The starting design is an antibody Fv set against an HNH domain-containing protein from Corynebacterium. Its heavy-chain loops cover a stretch of acidic and nonpolar surface, while the third light-chain loop rests against a neighbouring target loop. Every complex described here is a model, and every binding outcome is a prediction drawn from such models, not a measurement.

Target sequence: MGRRKKMPVEVARVVGDRAAGRCEAMVFPVCTGGAEQLHHRKYRSRGGEHTVTNLVFICKACHDWAHAHPKESAEIGLSVHTWQEPGEVPVAYRGRPAVLDDAGGVTYSIMEG

Starting design: VH: QVQLQESGPGLVKPSETLSLTCTVSGFDISLISVHWVRQAPGKGLEWLGVILPRGFTIYNTPFTSRLTISVDTSKNQFSLKLSSVTAADTAVYYCARREDGPFDHWGQGTLVTVSS VL: EIVLTQSPDFQSVTPKEKVTITCRASQSVGTNLHWYQQKPDQSPKLLIKHASTLMSGIPSRFSGSGSGTDFTLTINSLEAEDAATYYCQQSYRKIKTFGQGTKLEIK

Co-folded model of the target and the binder:
Amino acid sequence: MGRRKKMPVEVARVVGDRAAGRCEAMVFPVCTGGAEQLHHRKYRSRGGEHTVTNLVFICKACHDWAHAHPKESAEIGLSVHTWQEPGEVPVAYRGRPAVLDDAGGVTYSIMEG
Amino acid sequence: QVQLQESGPGLVKPSETLSLTCTVSGFDISLISVHWVRQAPGKGLEWLGVILPRGFTIYNTPFTSRLTISVDTSKNQFSLKLSSVTAADTAVYYCARREDGPFDHWGQGTLVTVSS
Amino acid sequence: EIVLTQSPDFQSVTPKEKVTITCRASQSVGTNLHWYQQKPDQSPKLLIKHASTLMSGIPSRFSGSGSGTDFTLTINSLEAEDAATYYCQQSYRKIKTFGQGTKLEIK
């Protein structure tokens, strides 16, 4: 089977429900708050797929920031390397390190109480 | 190409700590994750846990109080420690890596027997 | 925790027959369900990923189907080397789980 080219409806639904209308990155200080664009953490050009763990729903400002700052984006998990599994790379999720799963779950560090 | 190899003692006494390593070659281990899976003799596969980049750990619920998974990047090794072992912990222990969902890279496994 | 229940636990099969193994998930896993073959004293070998994608190098007599909670692994015309234990596994949630296994033997 080749890779699917278009966004599966169920993936978009799960990511949308997870975001609940709010930017999932919230990059300080650029964030404008709203969930506007689906951002692939592993870029499609690098083999990134339409999966719940590879997608974050973010504002345009955060999206533009991520593309303009590749080193910093990789450090906070908004971008991931070709050889990485996105669900296994922590992302600064609304300012807190978290790991995403394909069910739409968000797991924070043990400090989140 | 990624290669995974488990090593450690084959015999551990009850109540002691089981300690294993998984040596990884062909990859920068600071950027990958290794899962641990075990299989008691004649039984099925049981997922134990994973350490992710930046020290995130996820443990299967029954093991949260006894299991420690760690990484030593200077030695290209992942480690598993399981404390307070009993005969129920006798198993072949595997390290494995996910790519695009499933575990498609497995070590050869190492048998650990818990016996007086 | 997502429990995966396979059927049957054990099956003795005549060569050339069609074999069907099922895996039922306690809640939906979408298509994040994978199948492994394990022969004695060997590591598991990935056969099928994401319910239906056959891995490179796996014979075409193997196929998978299903989504949600009900999944099937099919071997069309069993061969002697297919005697093994088969496991399903979900990657949908952060805690991964395996089915209990299905052992196939040759009559």
């Amino acid at each position: 089977m080749g890779r699917r080219k278009k966004m599966p409806v169920e993936v978009a639904r799960v990511v949308g429900d997870r975001a609940a209308g709010r930017c999932e990155a919230m990059v300080f200080p650029v964030c404008t708050g709203g969930a506007e664009q689906l951002h692939h953490r592993k870029y499609r050009s690098r083999g990134g797929e339409h999966t719940v763990t590879n997608l974050v729903f973010i504002c345009k400002a955060c999206h533009d920031w991520a593309h303009a700052h590749p080193k910093e984006s990789a450090e906070i998990g908004l971008s991931v390397h070709t050889w990485q599994e996105p669900g296994e790379v922590p992302v600064a999720y609304r300012g807190r390190p978290a790991v995403l799963d394909d069910a739409g779950g968000v797991t924070y560090s043990i400090m989140e109480g | 190409q990624v290669q995974l190899q488990e090593s450690g003692p084959g015999l551990v006494k009850p109540s002691e700590t089981l300690s294993l390593t998984c040596t990884v070659s062909g990859f920068d281990i600071s950027l990958i994750s290794v899962h641990w899976v075990r299989q008691a003799p004649g039984k099925g596969l049981e997922w134990l846990g994973v350490i992710l980049p930046r020290g995130f750990t996820i443990y299967n619920t029954p093991f949260t109080s006894r299991l420690t998974i760690s990484v030593d990047t200077s030695k290209n090794q992942f480690s598993l420690k399981l404390s307070s072992v009993t005969a129920a912990d006798t198993a072949v222990y595997y390290c494995a890596r996910r790519e695009d969902g499933p575990f498609d890279h497995w070590g050869q496994g190492t048998l650990v027997t818990v016996s007086s | 925790e997502i429990v995966l229940t396979q059927s049957p636990d054990f099956q003795s099969v005549t060569p050339k027959e069609k074999v069907t193994i099922t895996c039922r998930a306690s809640q939906s896993v979408g298509t994040n369900l994978h199948w492994y073959q394990q022969k004695p004293d060997q590591s598991p070998k990935l056969l099928i990923k994401h319910a239906s994608t056959l891995m490179s190098g796996i014979p075409s007599r193997f196929s998978g189907s299903g989504s949600g909670t009900d999944f099937t692994l099919t071997i069309n015309s069993l061969e002697a080397e297919d005697a093994a234990t088969y496991y399903c596994q979900q990657s949908y949630r952060k805690i991964k789980t395996f089915g209990q296994g299905t052992k196939l033997e040759i009559k």

Numbering runs sequentially along each chain. H: and L: mark the binder's heavy and light chains, and target residues carry no prefix. H:R98 forms salt bridges with E85 and E88, and H:H35 hydrogen-bonds to E88. In CDR-H2, H:L52, H:P53 and H:F56 cover a nonpolar patch around P90 and V99. In CDR-L3, L:Y92 pairs its backbone with that of D102 and A103, and L:K94 hydrogen-bonds to T107.

What happens with H:H35R/H:R54W? The design comes out far behind the start in the prediction. H:H35 had bonded to E88, whereas H:R54 only grazed E75, P90 and P97. The model finds no reliable placement for the variant, so there are no new contacts to read. Either bulkier side chain might be responsible, and the start remains the incumbent.

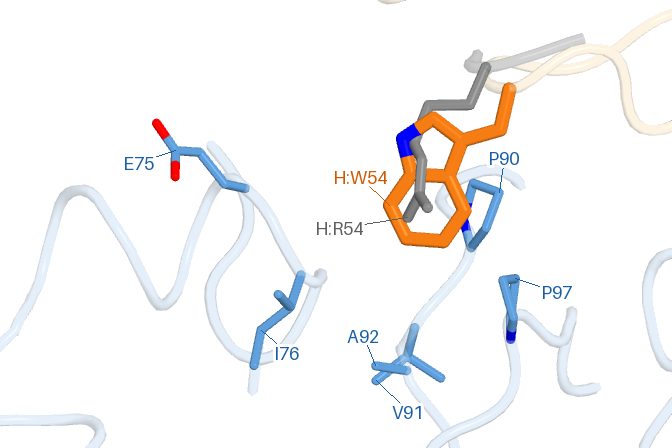
H:R54W is shown near E75, P90 and P97, with the old side chain gray, the new one orange and target residues blue. Only one of the repeated predictions is pictured each time, with dashes for its possible hydrogen bonds; the text follows the consensus of the predictions, so the two can differ.

How does L:Y92H fare? Predicted binding is improved, and this design becomes the incumbent. Histidine keeps the backbone pairing with D102 and A103 and still rests on A103, though packing against D102 drops away in this model. Nearby, the L:K94 backbone gains a hydrogen bond to D101. Perhaps the smaller ring lets the loop settle more comfortably.

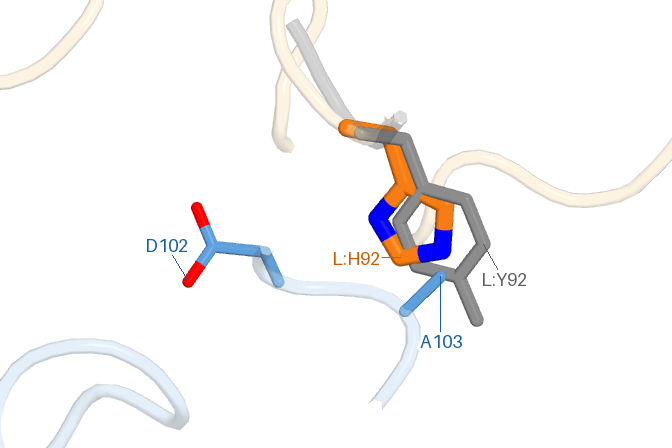
L:Y92H is shown beside D102 and A103.

What about adding H:D100S/L:K94I? The modelled interface improves, and both changes are carried forward. Isoleucine retains the backbone bond to D101 and lies against V99 where lysine lay against T107, giving a nonpolar side chain a nonpolar partner. Serine removes a negative charge beside E85, which may ease repulsion, although the backbone bonds from H:100 and H:G101 to E85 are lost. The credit cannot be divided between them.

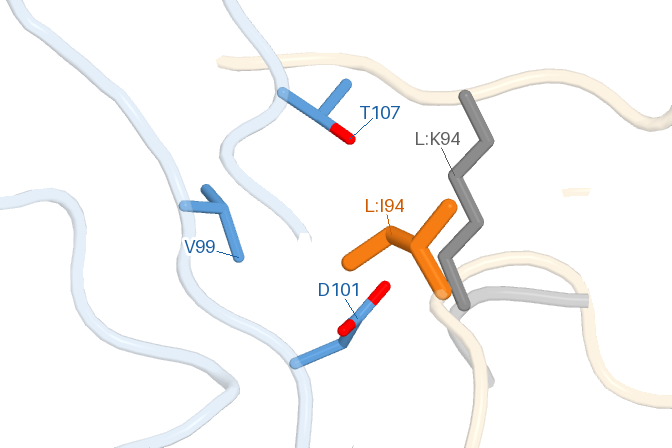
L:K94I is shown with V99, D101 and T107.

Where does H:H35N/H:L52R land? It falls behind the incumbent in the prediction. Asparagine preserves the hydrogen bond to E88 but lacks the packing of the histidine ring. Arginine still meets E88 and V99, yet gives up leucine's contact with P90. Either loss could matter, and the pair is dropped.

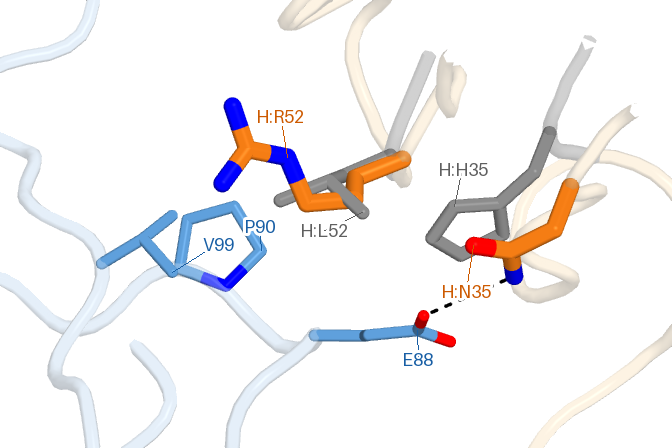
H:H35N/H:L52R is shown with E88, P90 and V99.

What does H:T57M do? Predicted binding is essentially unchanged, so threonine stays. Threonine only brushed S109 and M111; with methionine, the backbone hydrogen-bonds to S109 and I110. Elsewhere, the bond from H:S33 to E88 and the salt bridge from H:R98 to E85 disappear, so gains and losses may cancel.

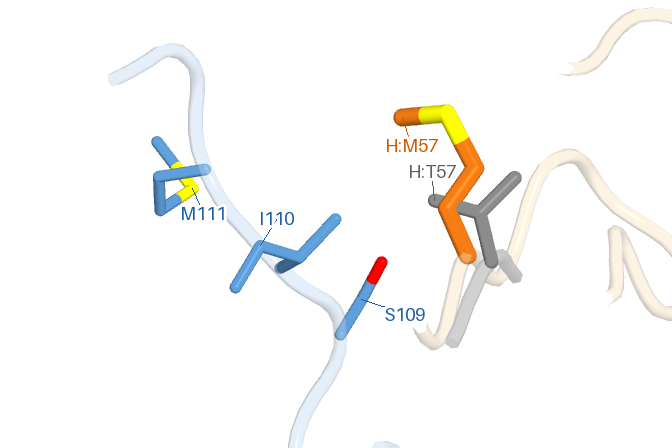
H:T57M is shown alongside S109, I110 and M111.

How does the interface respond to H:R54N/H:R98H? It deteriorates in the model, and the incumbent stands. There, H:R54 hydrogen-bonds to the backbone of E75 and P90, while asparagine holds no lasting contact. H:H98 packs and hydrogen-bonds at E88 but lacks the salt bridges to E85 and E88. Removing positive charge from both sites plausibly costs attraction to this acidic surface.

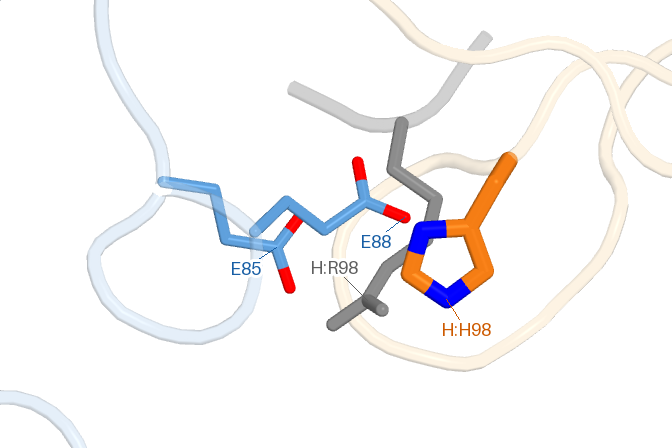
H:R98H is shown with E85 and E88.

And H:R54K/H:D104Q? This design comes out ahead in the prediction and becomes the incumbent. Lysine trades arginine's bonds to the target backbone for packing against E75, keeping a positive charge near that acid. Neither residue at H:104 touches the target steadily, though losing a negative charge could reduce longer-range repulsion. The H:S100 backbone gains a bond to E85 as H:R98 loses its salt bridge there. The contacts do not settle which change matters.

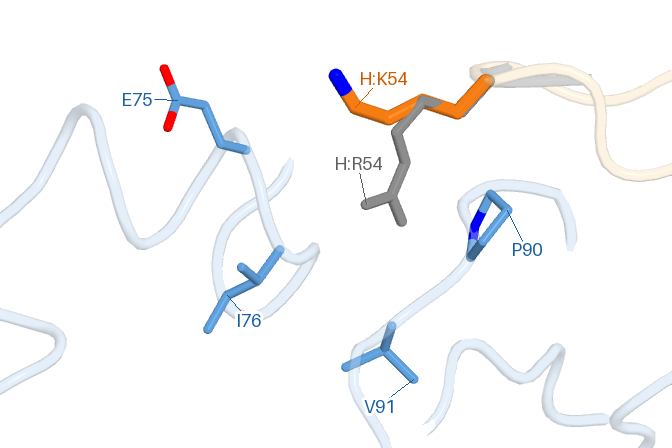
H:R54K is shown near E75, I76, P90 and V91.

What follows from L:I94H? Predicted binding is reduced, and isoleucine is kept. Histidine touches V99, L100 and D101 and hydrogen-bonds to T107 and the L100 backbone, but the binder's backbone bond to D101 is gone. That bond, or an aliphatic side chain against V99, may be worth more than the added polar contacts, which must repay the cost of shedding water.

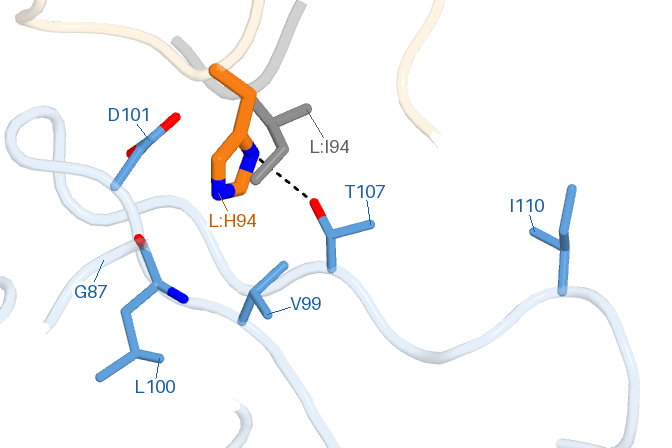
L:I94H is shown among V99, L100, D101 and T107.

How does H:L52N/L:N32Q compare? The modelled interface deteriorates sharply, and neither change is kept. Glutamine rests on D102 just as L:N32 did. Asparagine at H:52 keeps E88 and P90 but loses V99. A polar amide on a nonpolar patch is the likelier cause, though the pairing prevents a firm assignment.

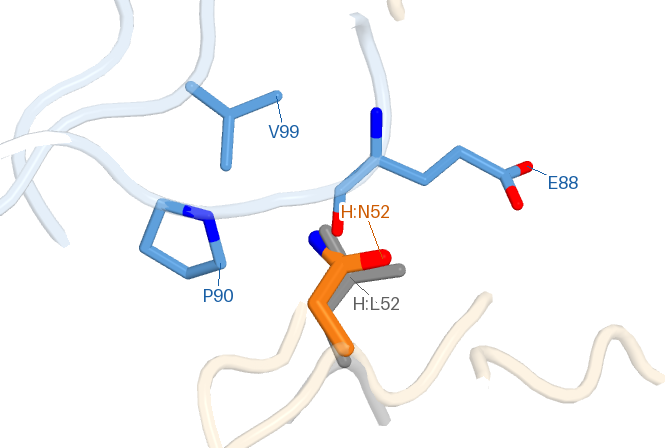
H:L52N is shown with E88, P90 and V99.

What should we expect of H:K54Y/H:Y59F? The pair is predicted to be harmful and is set aside. Tyrosine at H:54 merely skims A74 and E75, giving up lysine's packing and charge. Phenylalanine at H:59 loses the faint contact with I110 and M111. The loss beside E75 looks more substantial, but it is not tested alone.

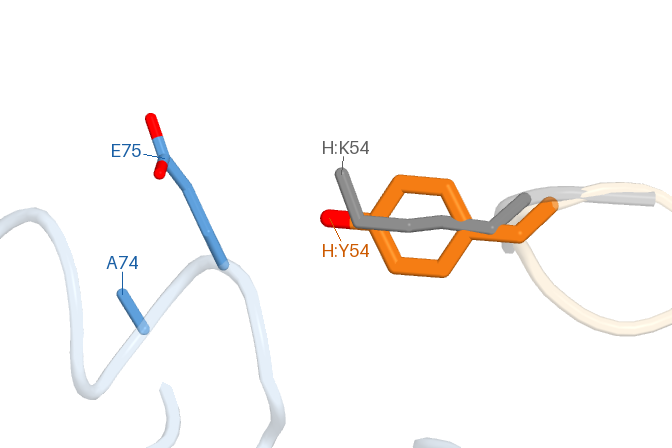
H:K54Y is shown beside A74 and E75.

What if glycines come in, through H:T57G/L:S91G? The design trails the incumbent in the prediction. H:T57 had only a glancing contact with I110, which vanishes, and L:91 grazes D102 before and after. These contacts explain little; glycine may make the loops more flexible and costlier to order.

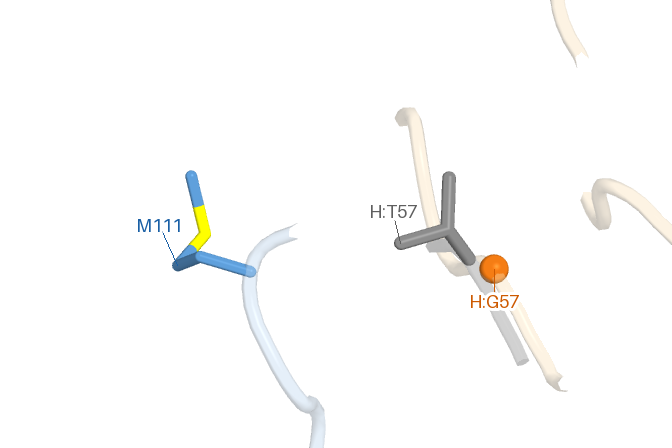
H:T57G is shown near M111.

What is the effect of H:R98F? Predicted binding is reduced, so arginine stays. Phenylalanine still lies against E88 but cannot form the salt bridge. Because this change comes alone, it suggests that the position needs charge as well as bulk.

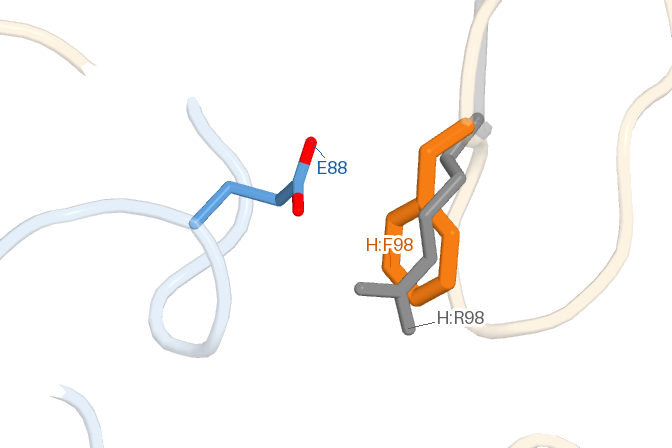
H:R98F is shown with E88.

And reversing the charge next door, with H:E99R? The change is predicted to be harmless but no real help, and it is not adopted. Glutamate scarcely reaches E85, and arginine scarcely reaches W83 and E85. Positive charge apparently earns little where it forms no steady pairing.

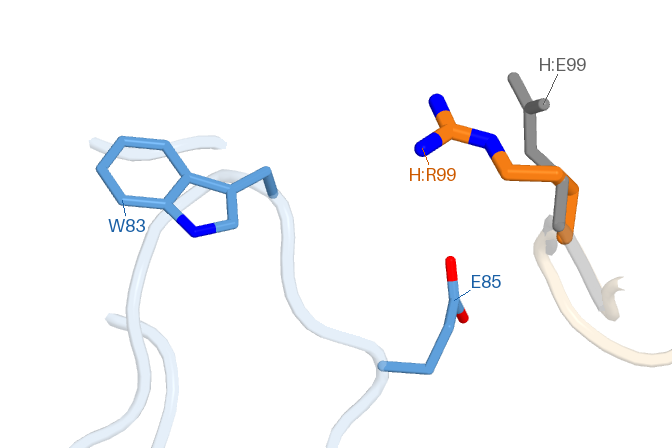
H:E99R is shown near W83 and E85.

How does L:H92L/L:I94T turn out? The modelled interface deteriorates, leaving the incumbent in place. Leucine still covers D102 and A103 but loses the backbone bond to A103. Threonine, smaller and more polar than isoleucine, loses the bond to D101 and only brushes V99, D101 and T107. L:N32 also leaves D102, so the light chain seems to sit more loosely.

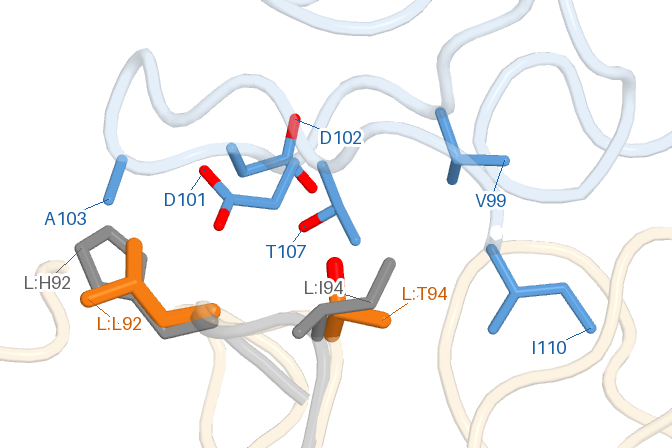
L:H92L/L:I94T is shown with V99, D101, D102, A103 and T107.

What comes of H:I32F/H:K54Y? It finishes behind in the prediction and is dropped. H:I32 lay against W83, but phenylalanine finds no stable contact, and neighbouring H:L31 loses its backbone bond to Q84. Tyrosine again only skims A74 and E75. Both sites give something up, so neither can take all the blame.

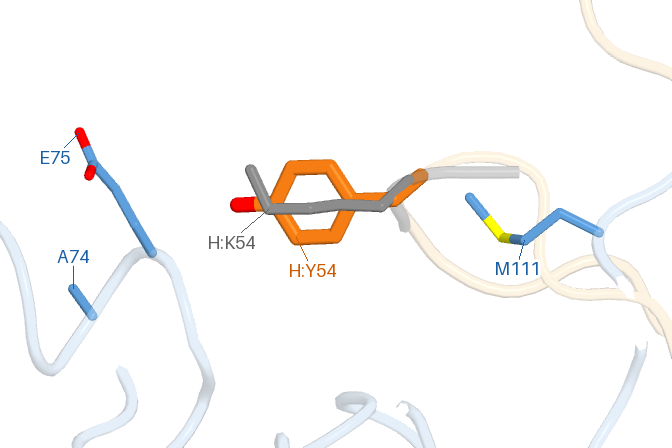
H:K54Y is shown with A74, E75 and M111.

What does H:L52R do on its own? Predicted binding is greatly reduced, and leucine stays. Arginine keeps E88 and V99 but again loses P90. The disturbance spreads: H:F56 leaves Y108, and H:L31 and H:I32 leave W83, although H:F27 picks it up. Even with E88 close by, no salt bridge appears, suggesting that this site suits a compact nonpolar side chain.

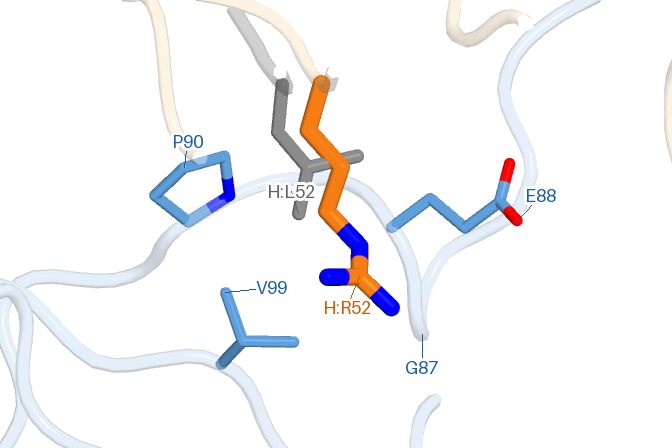
H:L52R is shown among G87, E88, P90 and V99.

The best design overall carries H:R54K/H:D100S/H:D104Q and L:Y92H/L:K94I. It comes out far ahead of the start in the prediction, with a confidently modelled interface.

Final design: VH: QVQLQESGPGLVKPSETLSLTCTVSGFDISLISVHWVRQAPGKGLEWLGVILPKGFTIYNTPFTSRLTISVDTSKNQFSLKLSSVTAADTAVYYCARRESGPFQHWGQGTLVTVSS VL: EIVLTQSPDFQSVTPKEKVTITCRASQSVGTNLHWYQQKPDQSPKLLIKHASTLMSGIPSRFSGSGSGTDFTLTINSLEAEDAATYYCQQSHRIIKTFGQGTKLEIK

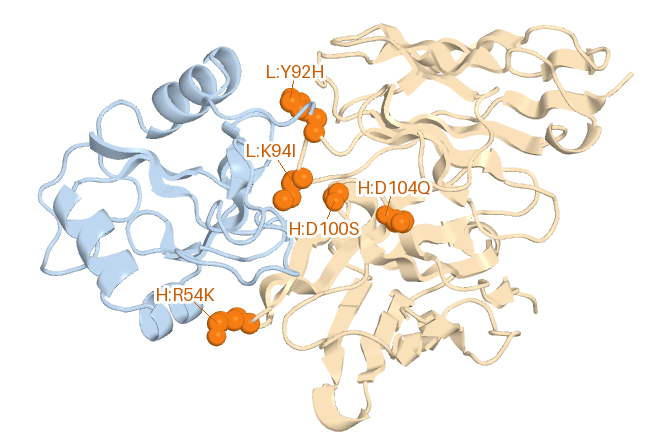
The final complex is shown with the target pale blue, the binder pale orange and the side chains that differ from the start as orange spheres.

So what does this target want from a binder? The predictions favor nonpolar cover over P90 and V99, supplied by H:L52, H:P53, H:F56 and L:I94. Around E88 they favor the salt bridge from H:R98, with H:H35 both packing and hydrogen-bonding. Histidine is preferred to tyrosine at L:92, with the CDR-L3 backbone bonded to D101, D102 and A103. On the weaker evidence of paired changes, they also favor lysine at H:54 beside E75, isoleucine at H:32 against W83, and neutral residues in place of aspartate at H:100 and H:104.

The predictions argue most strongly against charged or polar replacements at H:52. They also disfavor giving up arginine at H:98, putting polar side chains at L:94, and the combinations that bring aromatics to H:54 or glycines to H:57 and L:91. Charge seems to pay where it has a well-placed partner, and extra contacts alone do not ensure better predicted binding.